The target is a type II toxin-antitoxin system VapC family toxin from Chloroflexota.

Target sequence: MTNSSIVDWLIIDAGVGYAMSVMDAETTHLRAIIASKVSLGMRLGAPVLWRYELTSIFTKSLHFGLLSETSARQALELSGEIAITLYSPDDELVRQAYAWTLRLKRAAAYDSFYLALAQRLNCELWTTDHKLFQAAGVPWVRFVGGAIDDVPTQTAS

Starting nanobody, numbered sequentially along the chain: QVQLQESGGGLVQPGGSLRLSCAASGSLFSRYRFGWYRQDPGKGRELVALIRIDGSTDYAGSVKGRFTISRDNAKNTVYLEMSSLKPEDTAVYYCNAVILDLSHRILEFWGQGTQVTVSS

This is the structural model for those sequences.
Amino acid sequence: MTNSSIVDWLIIDAGVGYAMSVMDAETTHLRAIIASKVSLGMRLGAPVLWRYELTSIFTKSLHFGLLSETSARQALELSGEIAITLYSPDDELVRQAYAWTLRLKRAAAYDSFYLALAQRLNCELWTTDHKLFQAAGVPWVRFVGGAIDDVPTQTAS
Amino acid sequence: QVQLQESGGGLVQPGGSLRLSCAASGSLFSRYRFGWYRQDPGKGRELVALIRIDGSTDYAGSVKGRFTISRDNAKNTVYLEMSSLKPEDTAVYYCNAVILDLSHRILEFWGQGTQVTVSS
Repeated sequence: MTNSSIVDWLIIDAGVGYAMSVMDAETTHLRAIIASKVSLGMRLGAPVLWRYELTSIFTKSLHFGLLSETSARQALELSGEIAITLYSPDDELVRQAYAWTLRLKRAAAYDSFYLALAQRLNCELWTTDHKLFQAAGVPWVRFVGGAIDDVPTQTAS
Repeated sequence: QVQLQESGGGLVQPGGSLRLSCAASGSLFSRYRFGWYRQDPGKGRELVALIRIDGSTDYAGSVKGRFTISRDNAKNTVYLEMSSLKPEDTAVYYCNAVILDLSHRILEFWGQGTQVTVSS
């Protein structure tokens, strides 16, 4: 018998990255759950698109006056400290994202790269995008953007 | 979504004080950036003051030092304390709420407005 280590992956979207980068009361539970999973060996992953989207969330928050310049800069710095593996698209990921986009009856493929990557790594995707969660309609896509009761408290079975 | 109800407007003499209140109904009060805007007849709305989700504030130059915006999370209410009022402060004052929702969309909400009149 071999006792090989298997890397447990979790794919997160930019909304989850935002929640990990700002310290407010509504995100405390989500941050604690993710920290617990990482301490037990879970690795975080995302398409490289994640960095572009997350940066845009911080600049929108600043532009529309949700965050001060100081808070937005601090959030950007904290986001750079997240231990996350970023994946560039290869031809297979592109094909799978394209197929997901058609399956979801969407016009733009950006969100489908998260779905394709989670499927490739055989892991969950955690998202704060309720429309994506509903459209995907699969048990391995989790909505974590709602009230504390909506955040998974147990590992996937 | 949030619904906003202003109160506290009225007639006041130059040099006087007034406090506007904006009651916010709905969930997620702590996640909104709030602002007060004002509008003269026939003109666009002007930002007066804003208060961010982290509690930091900004003011229009014309009201800095005279007006104070604050929020009370326990009462789901935003205030504008106005002092040293001048005739040019006469306007309809609107409460505004902005949120970046968890789907990363900007949603903006407005109250009905409350009249402030500073007699000359």

All structures and outcomes here are computed, so each verdict comes from prediction and not from an experiment.

The first candidate carries Ser56Gly in the binder's CDR2 loop, where serine only grazes the target's Ser68. The modelled interaction is about as strong as before, so the starting design remains the reference, the best design so far. Glycine makes no steady contact, suggesting that the serine contributes little.

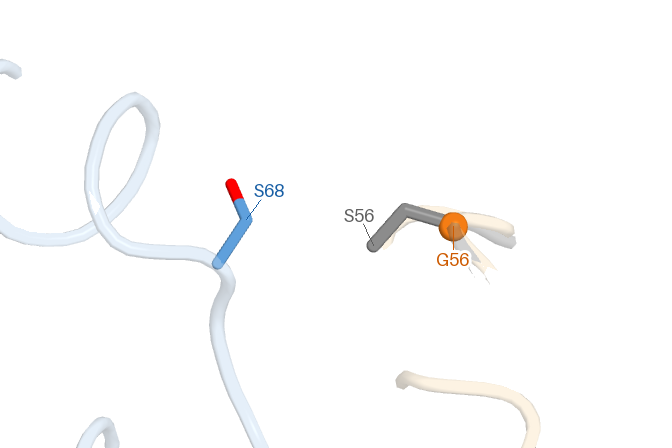
Ser56Gly beside target Ser68, with the old side chain in gray, the new one in orange and target residues in blue. The close-ups each come from a single predicted structure, whose polar contacts are dashed; only those that persist from model to model count as bonds in the text.

Arg33Gln replaces a CDR1 arginine lying against target loop residues Gly65 and Leu66. The modelled interaction gets weaker, and the mutation is dropped. The complex cannot be placed reliably, so the new contacts are unknown; glutamine may lack the reach to cover this loop.

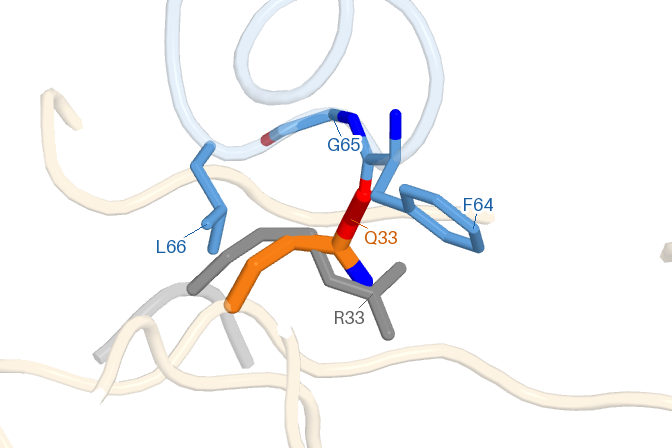
Arg33Gln with target Phe64, Gly65 and Leu66.

In CDR3, Ser103Phe changes a serine that brushes the target's Asp129. This weakens the modelled interaction, and serine stays. No dependable arrangement emerges, but a large nonpolar ring is plausibly a poor neighbor for a carboxylate, which prefers water or hydrogen-bond donors.

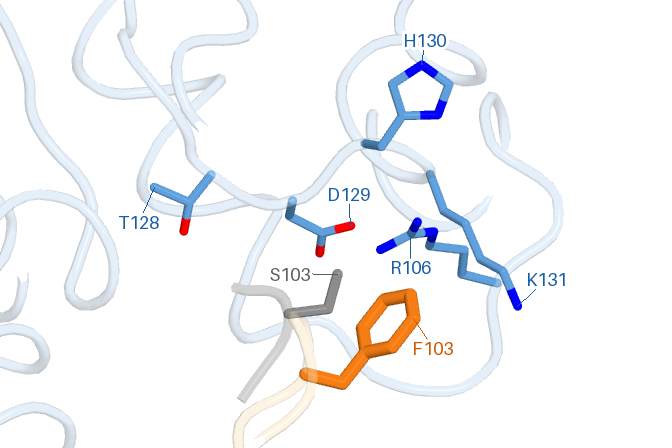
Ser103Phe near target Thr128, Asp129, His130 and Lys131.

Arg33Asn returns to the arginine covering target Gly65 and Leu66. The modelled interaction is weaker than the reference's, so arginine is kept. The binder's placement is again uncertain. With both shorter, neutral amides falling behind, arginine's length or its guanidinium group probably matters.

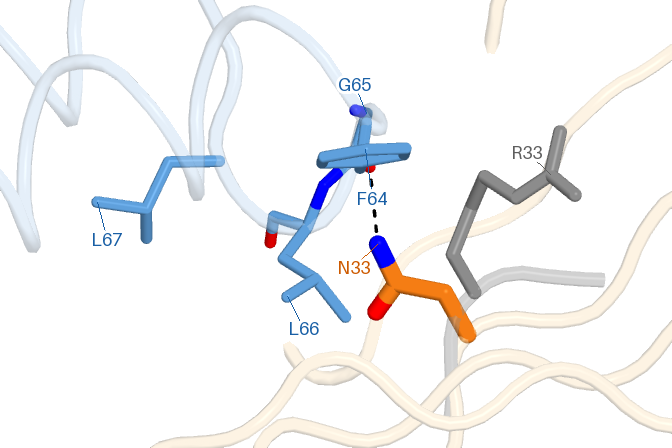
Arg33Asn with target residues Phe64 through Leu67.

Leu102Gly removes a CDR3 side chain that rests on target Thr128. The modelled interaction gets much stronger, and this candidate becomes the reference. The binder shifts, its Gly102 backbone hydrogen-bonds to Thr128, and its Arg52 stops packing against target Gly65. Glycine, small and flexible, likely lets CDR3 settle where a bulky side chain gets in the way.

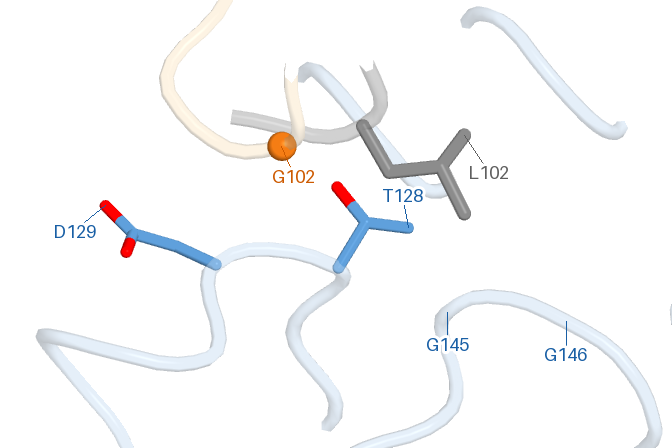
Leu102Gly with target Thr128, Asp129, Gly145 and Gly146.

Arg31Val alters a CDR1 arginine that, in this reference, just reaches target Glu26. The modelled interaction hardly changes, and the mutation is not kept. Valine packs against Glu26, while binder Ile99 meets target Ile148 and the binder's Gly102 backbone bonds to target Asp149. These added contacts bring no evident benefit.

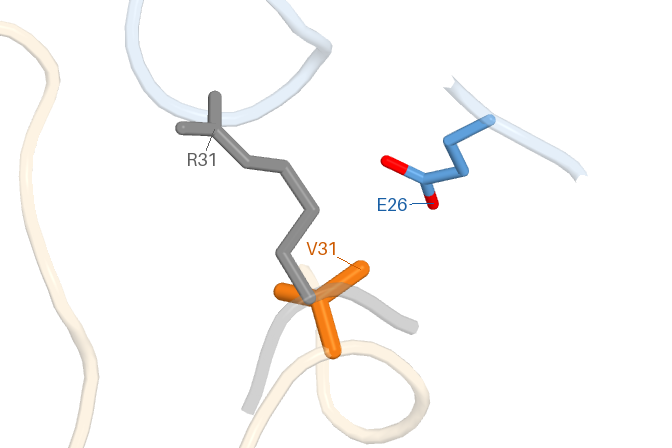
Arg31Val beside target Glu26.

Gly102Ile puts a branched side chain on the residue whose backbone bonds to target Thr128. The modelled interaction becomes far weaker, so glycine stays. There is no trustworthy structure to inspect, but isoleucine could both crowd the site and restrict the backbone's shape.

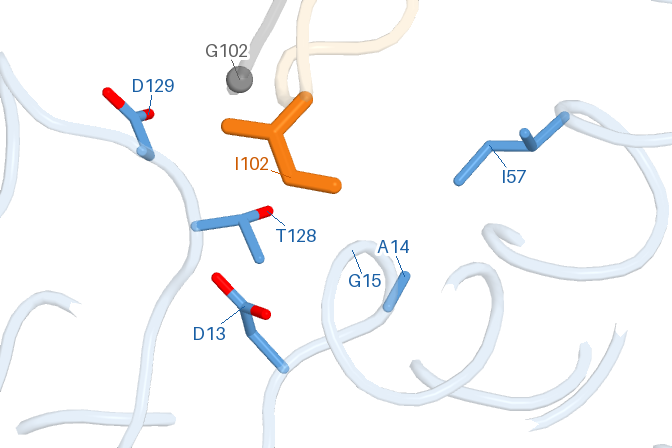
Gly102Ile among target Asp13, Ala14, Gly15, Ile57, Thr128 and Asp129.

Arg52Glu reverses the charge of a CDR2 residue that hydrogen-bonds to the target's Gly65 backbone and lies along Leu67 and Ser68. The result is a much weaker modelled interaction, and the reference stands. Glutamate touches only Gly65. As the binder moves, its Ile53 gains target Leu66, but its Leu100 leaves target Tyr18, and its His104 loses target Ala14 and a bond to Gly15. Glutamate cannot donate arginine's hydrogen bond and covers less of the loop, which may unsettle CDR3 too.

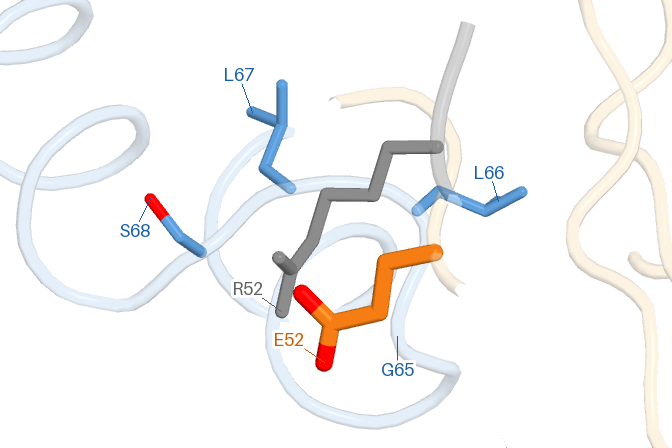
Arg52Glu along target residues Gly65 through Ser68.

The next candidate combines Arg52Tyr, at that same arginine, with His104Gln. The CDR3 histidine contacts target Ala14, Gly15 and Ile57, bonds to the Gly15 backbone, and uses its own backbone to bond to target Lys60. The modelled interaction stays about level, and neither mutation is retained. Tyrosine spans target Leu66 to Ser68; glutamine keeps Ile57 and Lys60 and bonds to target Thr128. The repositioned binder also gains contacts from its Arg33, Ile53 and Asp54. A positive charge at position 52 therefore seems dispensable, although the two mutations could be offsetting each other.

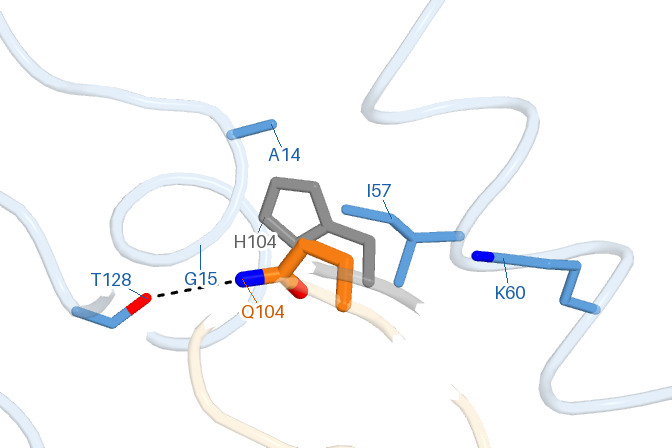
His104Gln with target Ala14, Gly15, Ile57, Lys60 and Thr128.

Val98Pro replaces a CDR3 valine that sits against target Leu66. The modelled interaction weakens, and valine is retained. The binder shifts, leaving proline only skimming target Phe64 and Leu66. Proline's constrained backbone may pull the loop away from this hydrophobic patch.

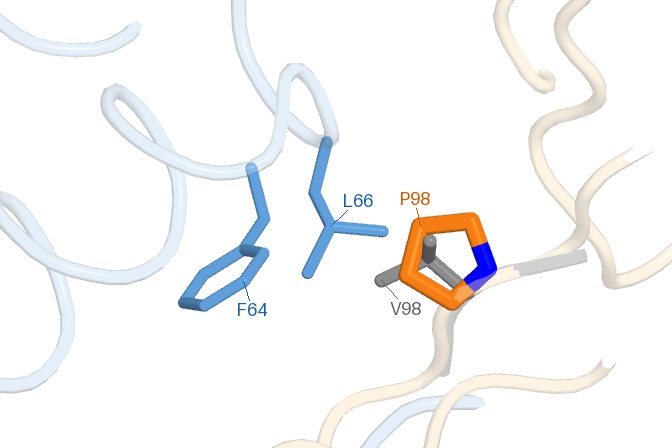
Val98Pro with target Phe64 and Leu66.

Ile106Ala trims a CDR3 side chain touching target Phe64. The strength of the modelled interaction is essentially unchanged, as is the reference. Alanine still reaches Phe64, and the binder resettles, trading contacts: its Ile53 and Asp54 gain hydrogen bonds, its Arg52 loses one, and its Val98 and Leu100 lose packing. Bulk at position 106 appears unnecessary.

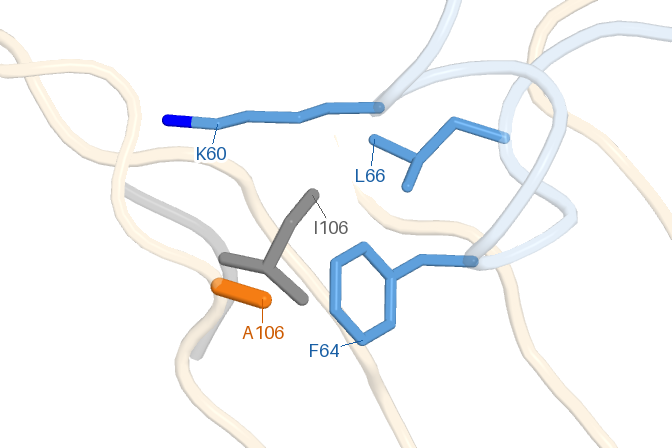
Ile106Ala near target Lys60, Phe64 and Leu66.

Ile53Phe enlarges a CDR2 residue with no consistent target contact. The modelled interaction gets stronger, making this the reference, now with Phe53 and Gly102. The binder adjusts, the ring lies against target Asp24, and binder Leu28 gains target Ala147. The longer, flat side chain probably bridges a gap that isoleucine leaves open.

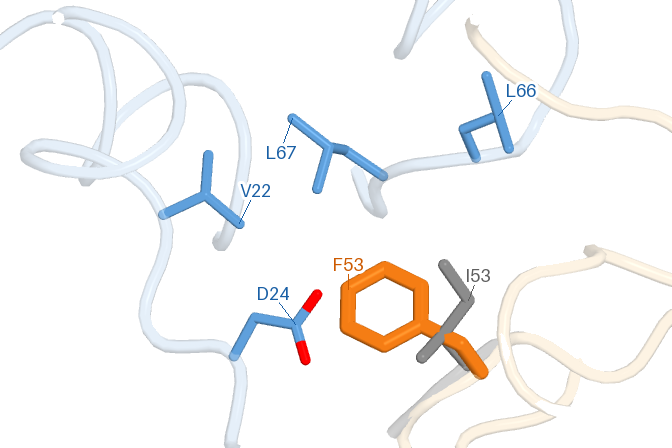
Ile53Phe with target Val22, Asp24, Leu66 and Leu67.

Leu50Tyr and Gly102Tyr come together, changing a CDR2 leucine that grazes target Gly65 and the glycine bonded to target Thr128. The modelled interaction is far weaker, and both are discarded. In the shifted binder, Tyr50 meets Gly65, Tyr102 meets target Val151, and His104 bonds to Thr128 in glycine's place. Binder Leu28 loses target Ala147 and Ile148. Crowding at position 102 is a reasonable suspect, but this pair cannot separate the causes.

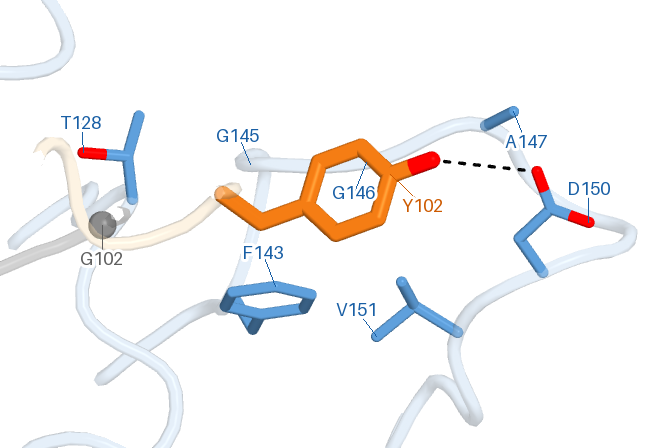
Gly102Tyr with target residues including Thr128, Ala147 and Val151.

Another pair joins Leu28Phe with His104Leu. The CDR1 leucine touches target Ala147, Ile148 and Val151, while the histidine touches target Gly15 and Ile57 and bonds through its backbone to Lys60. The modelled interaction strengthens, and both mutations enter the reference. Phenylalanine keeps the same partners; the new leucine adds target Ala14 and gives up the Lys60 bond. Better filling of these nonpolar surfaces may explain the gain, though neither mutation can be credited alone.

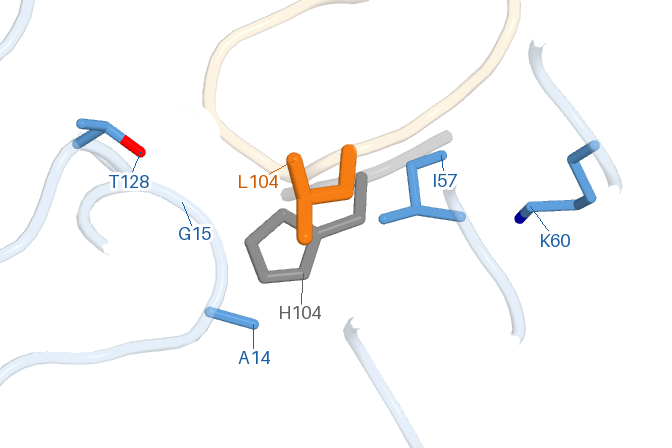
His104Leu with target Ala14, Gly15, Ile57, Lys60 and Thr128.

Leu104Phe enlarges that new leucine, which sits on target Ala14, Gly15 and Ile57. A weaker modelled interaction follows, so leucine stays. Phenylalanine exchanges Ala14 for target Tyr18 and restores the backbone bond to target Lys60, but binder Leu100 loses Ile57. The ring seems to compete with its neighbor for space.

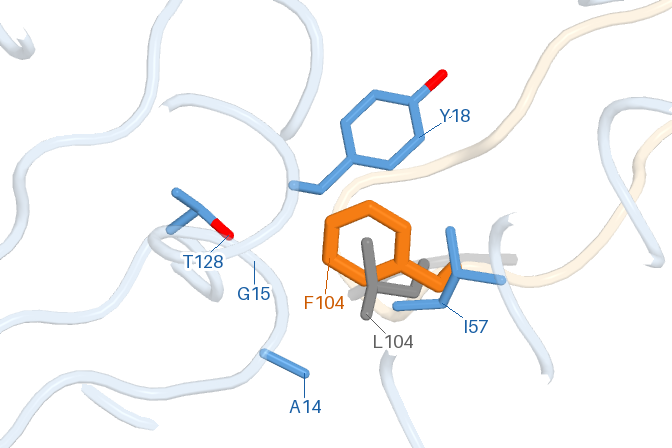
Leu104Phe with target Ala14, Gly15, Tyr18, Ile57 and Thr128.

Leu100Phe changes that CDR3 neighbor, which contacts target Tyr18 and Ile57. The modelled interaction weakens sharply, and the reference holds. The ring keeps both partners and adds target Lys60, Ser61 and Leu66. However, the binder moves: its Phe28 leaves target Ala147 and Ile148, and its Arg31 loses a salt bridge to target Asp24. Extra local packing apparently comes at the cost of seating CDR1.

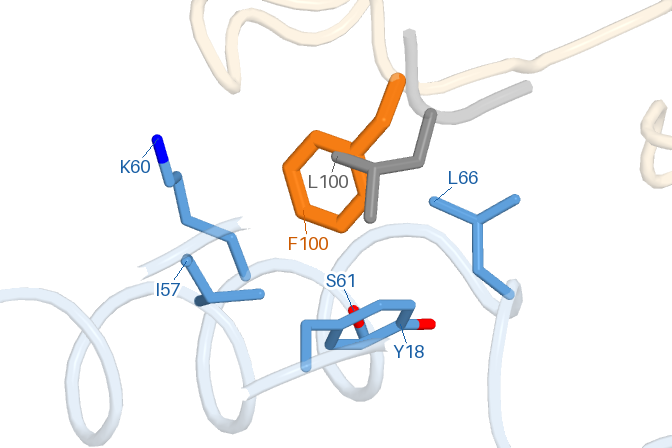
Leu100Phe among target Tyr18, Ile57, Lys60, Ser61 and Leu66.

Phe28Thr is paired with Gly102Tyr. The phenylalanine covers target Ala147, Ile148 and Val151, and the glycine backbone now bonds to target Thr128 and Asp149. Together the mutations make the modelled interaction much weaker, and neither is kept. Threonine finds no stable partner; tyrosine keeps the Thr128 bond and touches target Gly145 but loses Asp149. Binder Arg31 loses its salt bridge, and binder Ile99 leaves target Ile148. Lost hydrophobic cover and added crowding could both contribute.

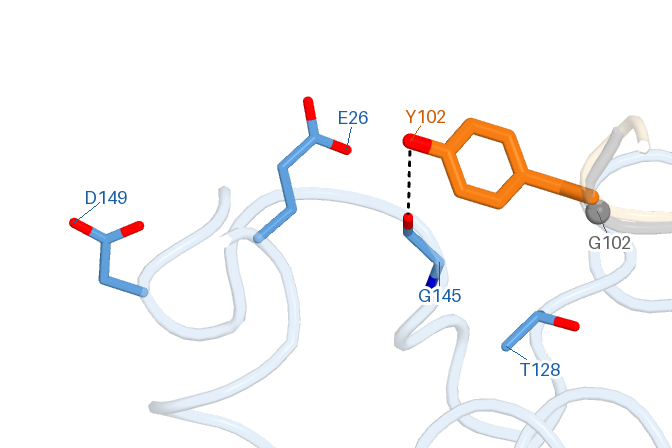
Gly102Tyr with target Glu26, Thr128, Gly145 and Asp149.

Gly102Tyr is then made alone, at the glycine bonded to target Thr128 and Asp149. The modelled interaction gets far weaker, leaving the reference in place. Tyrosine packs against Thr128 and keeps that backbone bond, but not the one to Asp149. Binder Phe28, Arg31 and Ile99 lose their links to target Ala147, Asp24 and Ile148, respectively. This mutation is thus harmful by itself, and glycine's advantage probably lies in its small size and flexibility more than in the Thr128 bond alone.

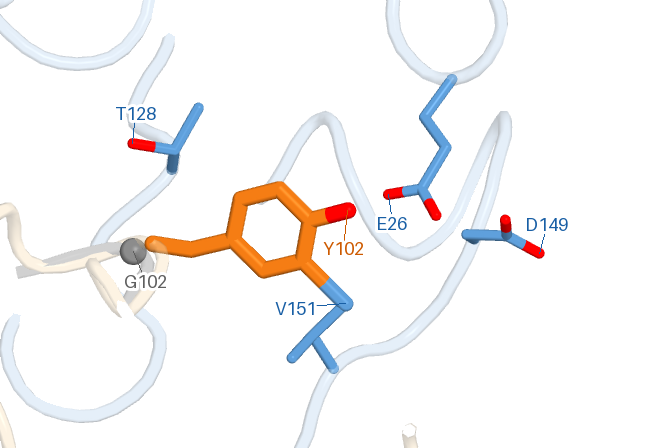
Gly102Tyr with target Glu26, Thr128, Asp149 and Val151.

The best design carries Leu28Phe, Ile53Phe, Leu102Gly and His104Leu. Its modelled interaction is much stronger than the starting nanobody's, and its interface is predicted with confidence.

Final sequence: QVQLQESGGGLVQPGGSLRLSCAASGSFFSRYRFGWYRQDPGKGRELVALIRFDGSTDYAGSVKGRFTISRDNAKNTVYLEMSSLKPEDTAVYYCNAVILDGSLRILEFWGQGTQVTVSS

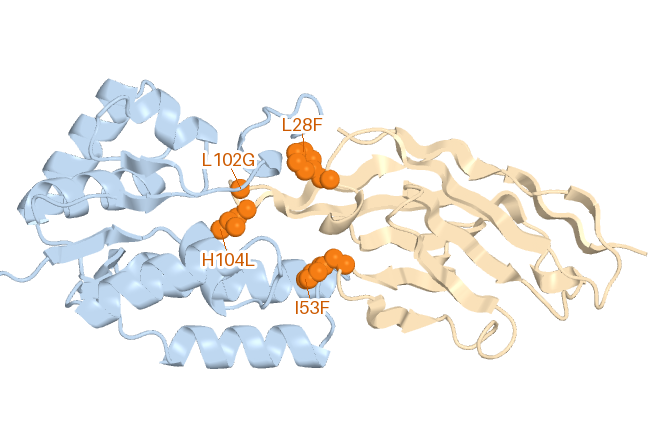
The whole final complex, with the target in pale blue, the binder in pale orange and the side chains that differ from the start as orange spheres.

Against this target, the predictions favor a closely fitting CDR3. Binder position 102 does best as glycine, with its backbone bonded to target Thr128 and Asp149. Leucines at 100 and 104 suit the surface formed by target Ala14, Gly15, Tyr18 and Ile57. Binder Ser103 offers a small polar partner to target Asp129, and binder Val98 covers target Leu66.

Around that core, the predictions favor long side chains, here arginines, at binder positions 33 and 52, along target Phe64 to Ser68. They also favor phenylalanine at 53 against target Asp24 and a large hydrophobic residue at 28 against target Ala147, Ile148 and Val151, though the gain with Phe28 is seen only alongside Leu104. Binder positions 31, 56 and 106 tolerate the smaller residues tried. The changes to avoid are bulk at 102, phenylalanine at 100, 103 or 104, proline at 98, shorter amides at 33 and glutamate at 52.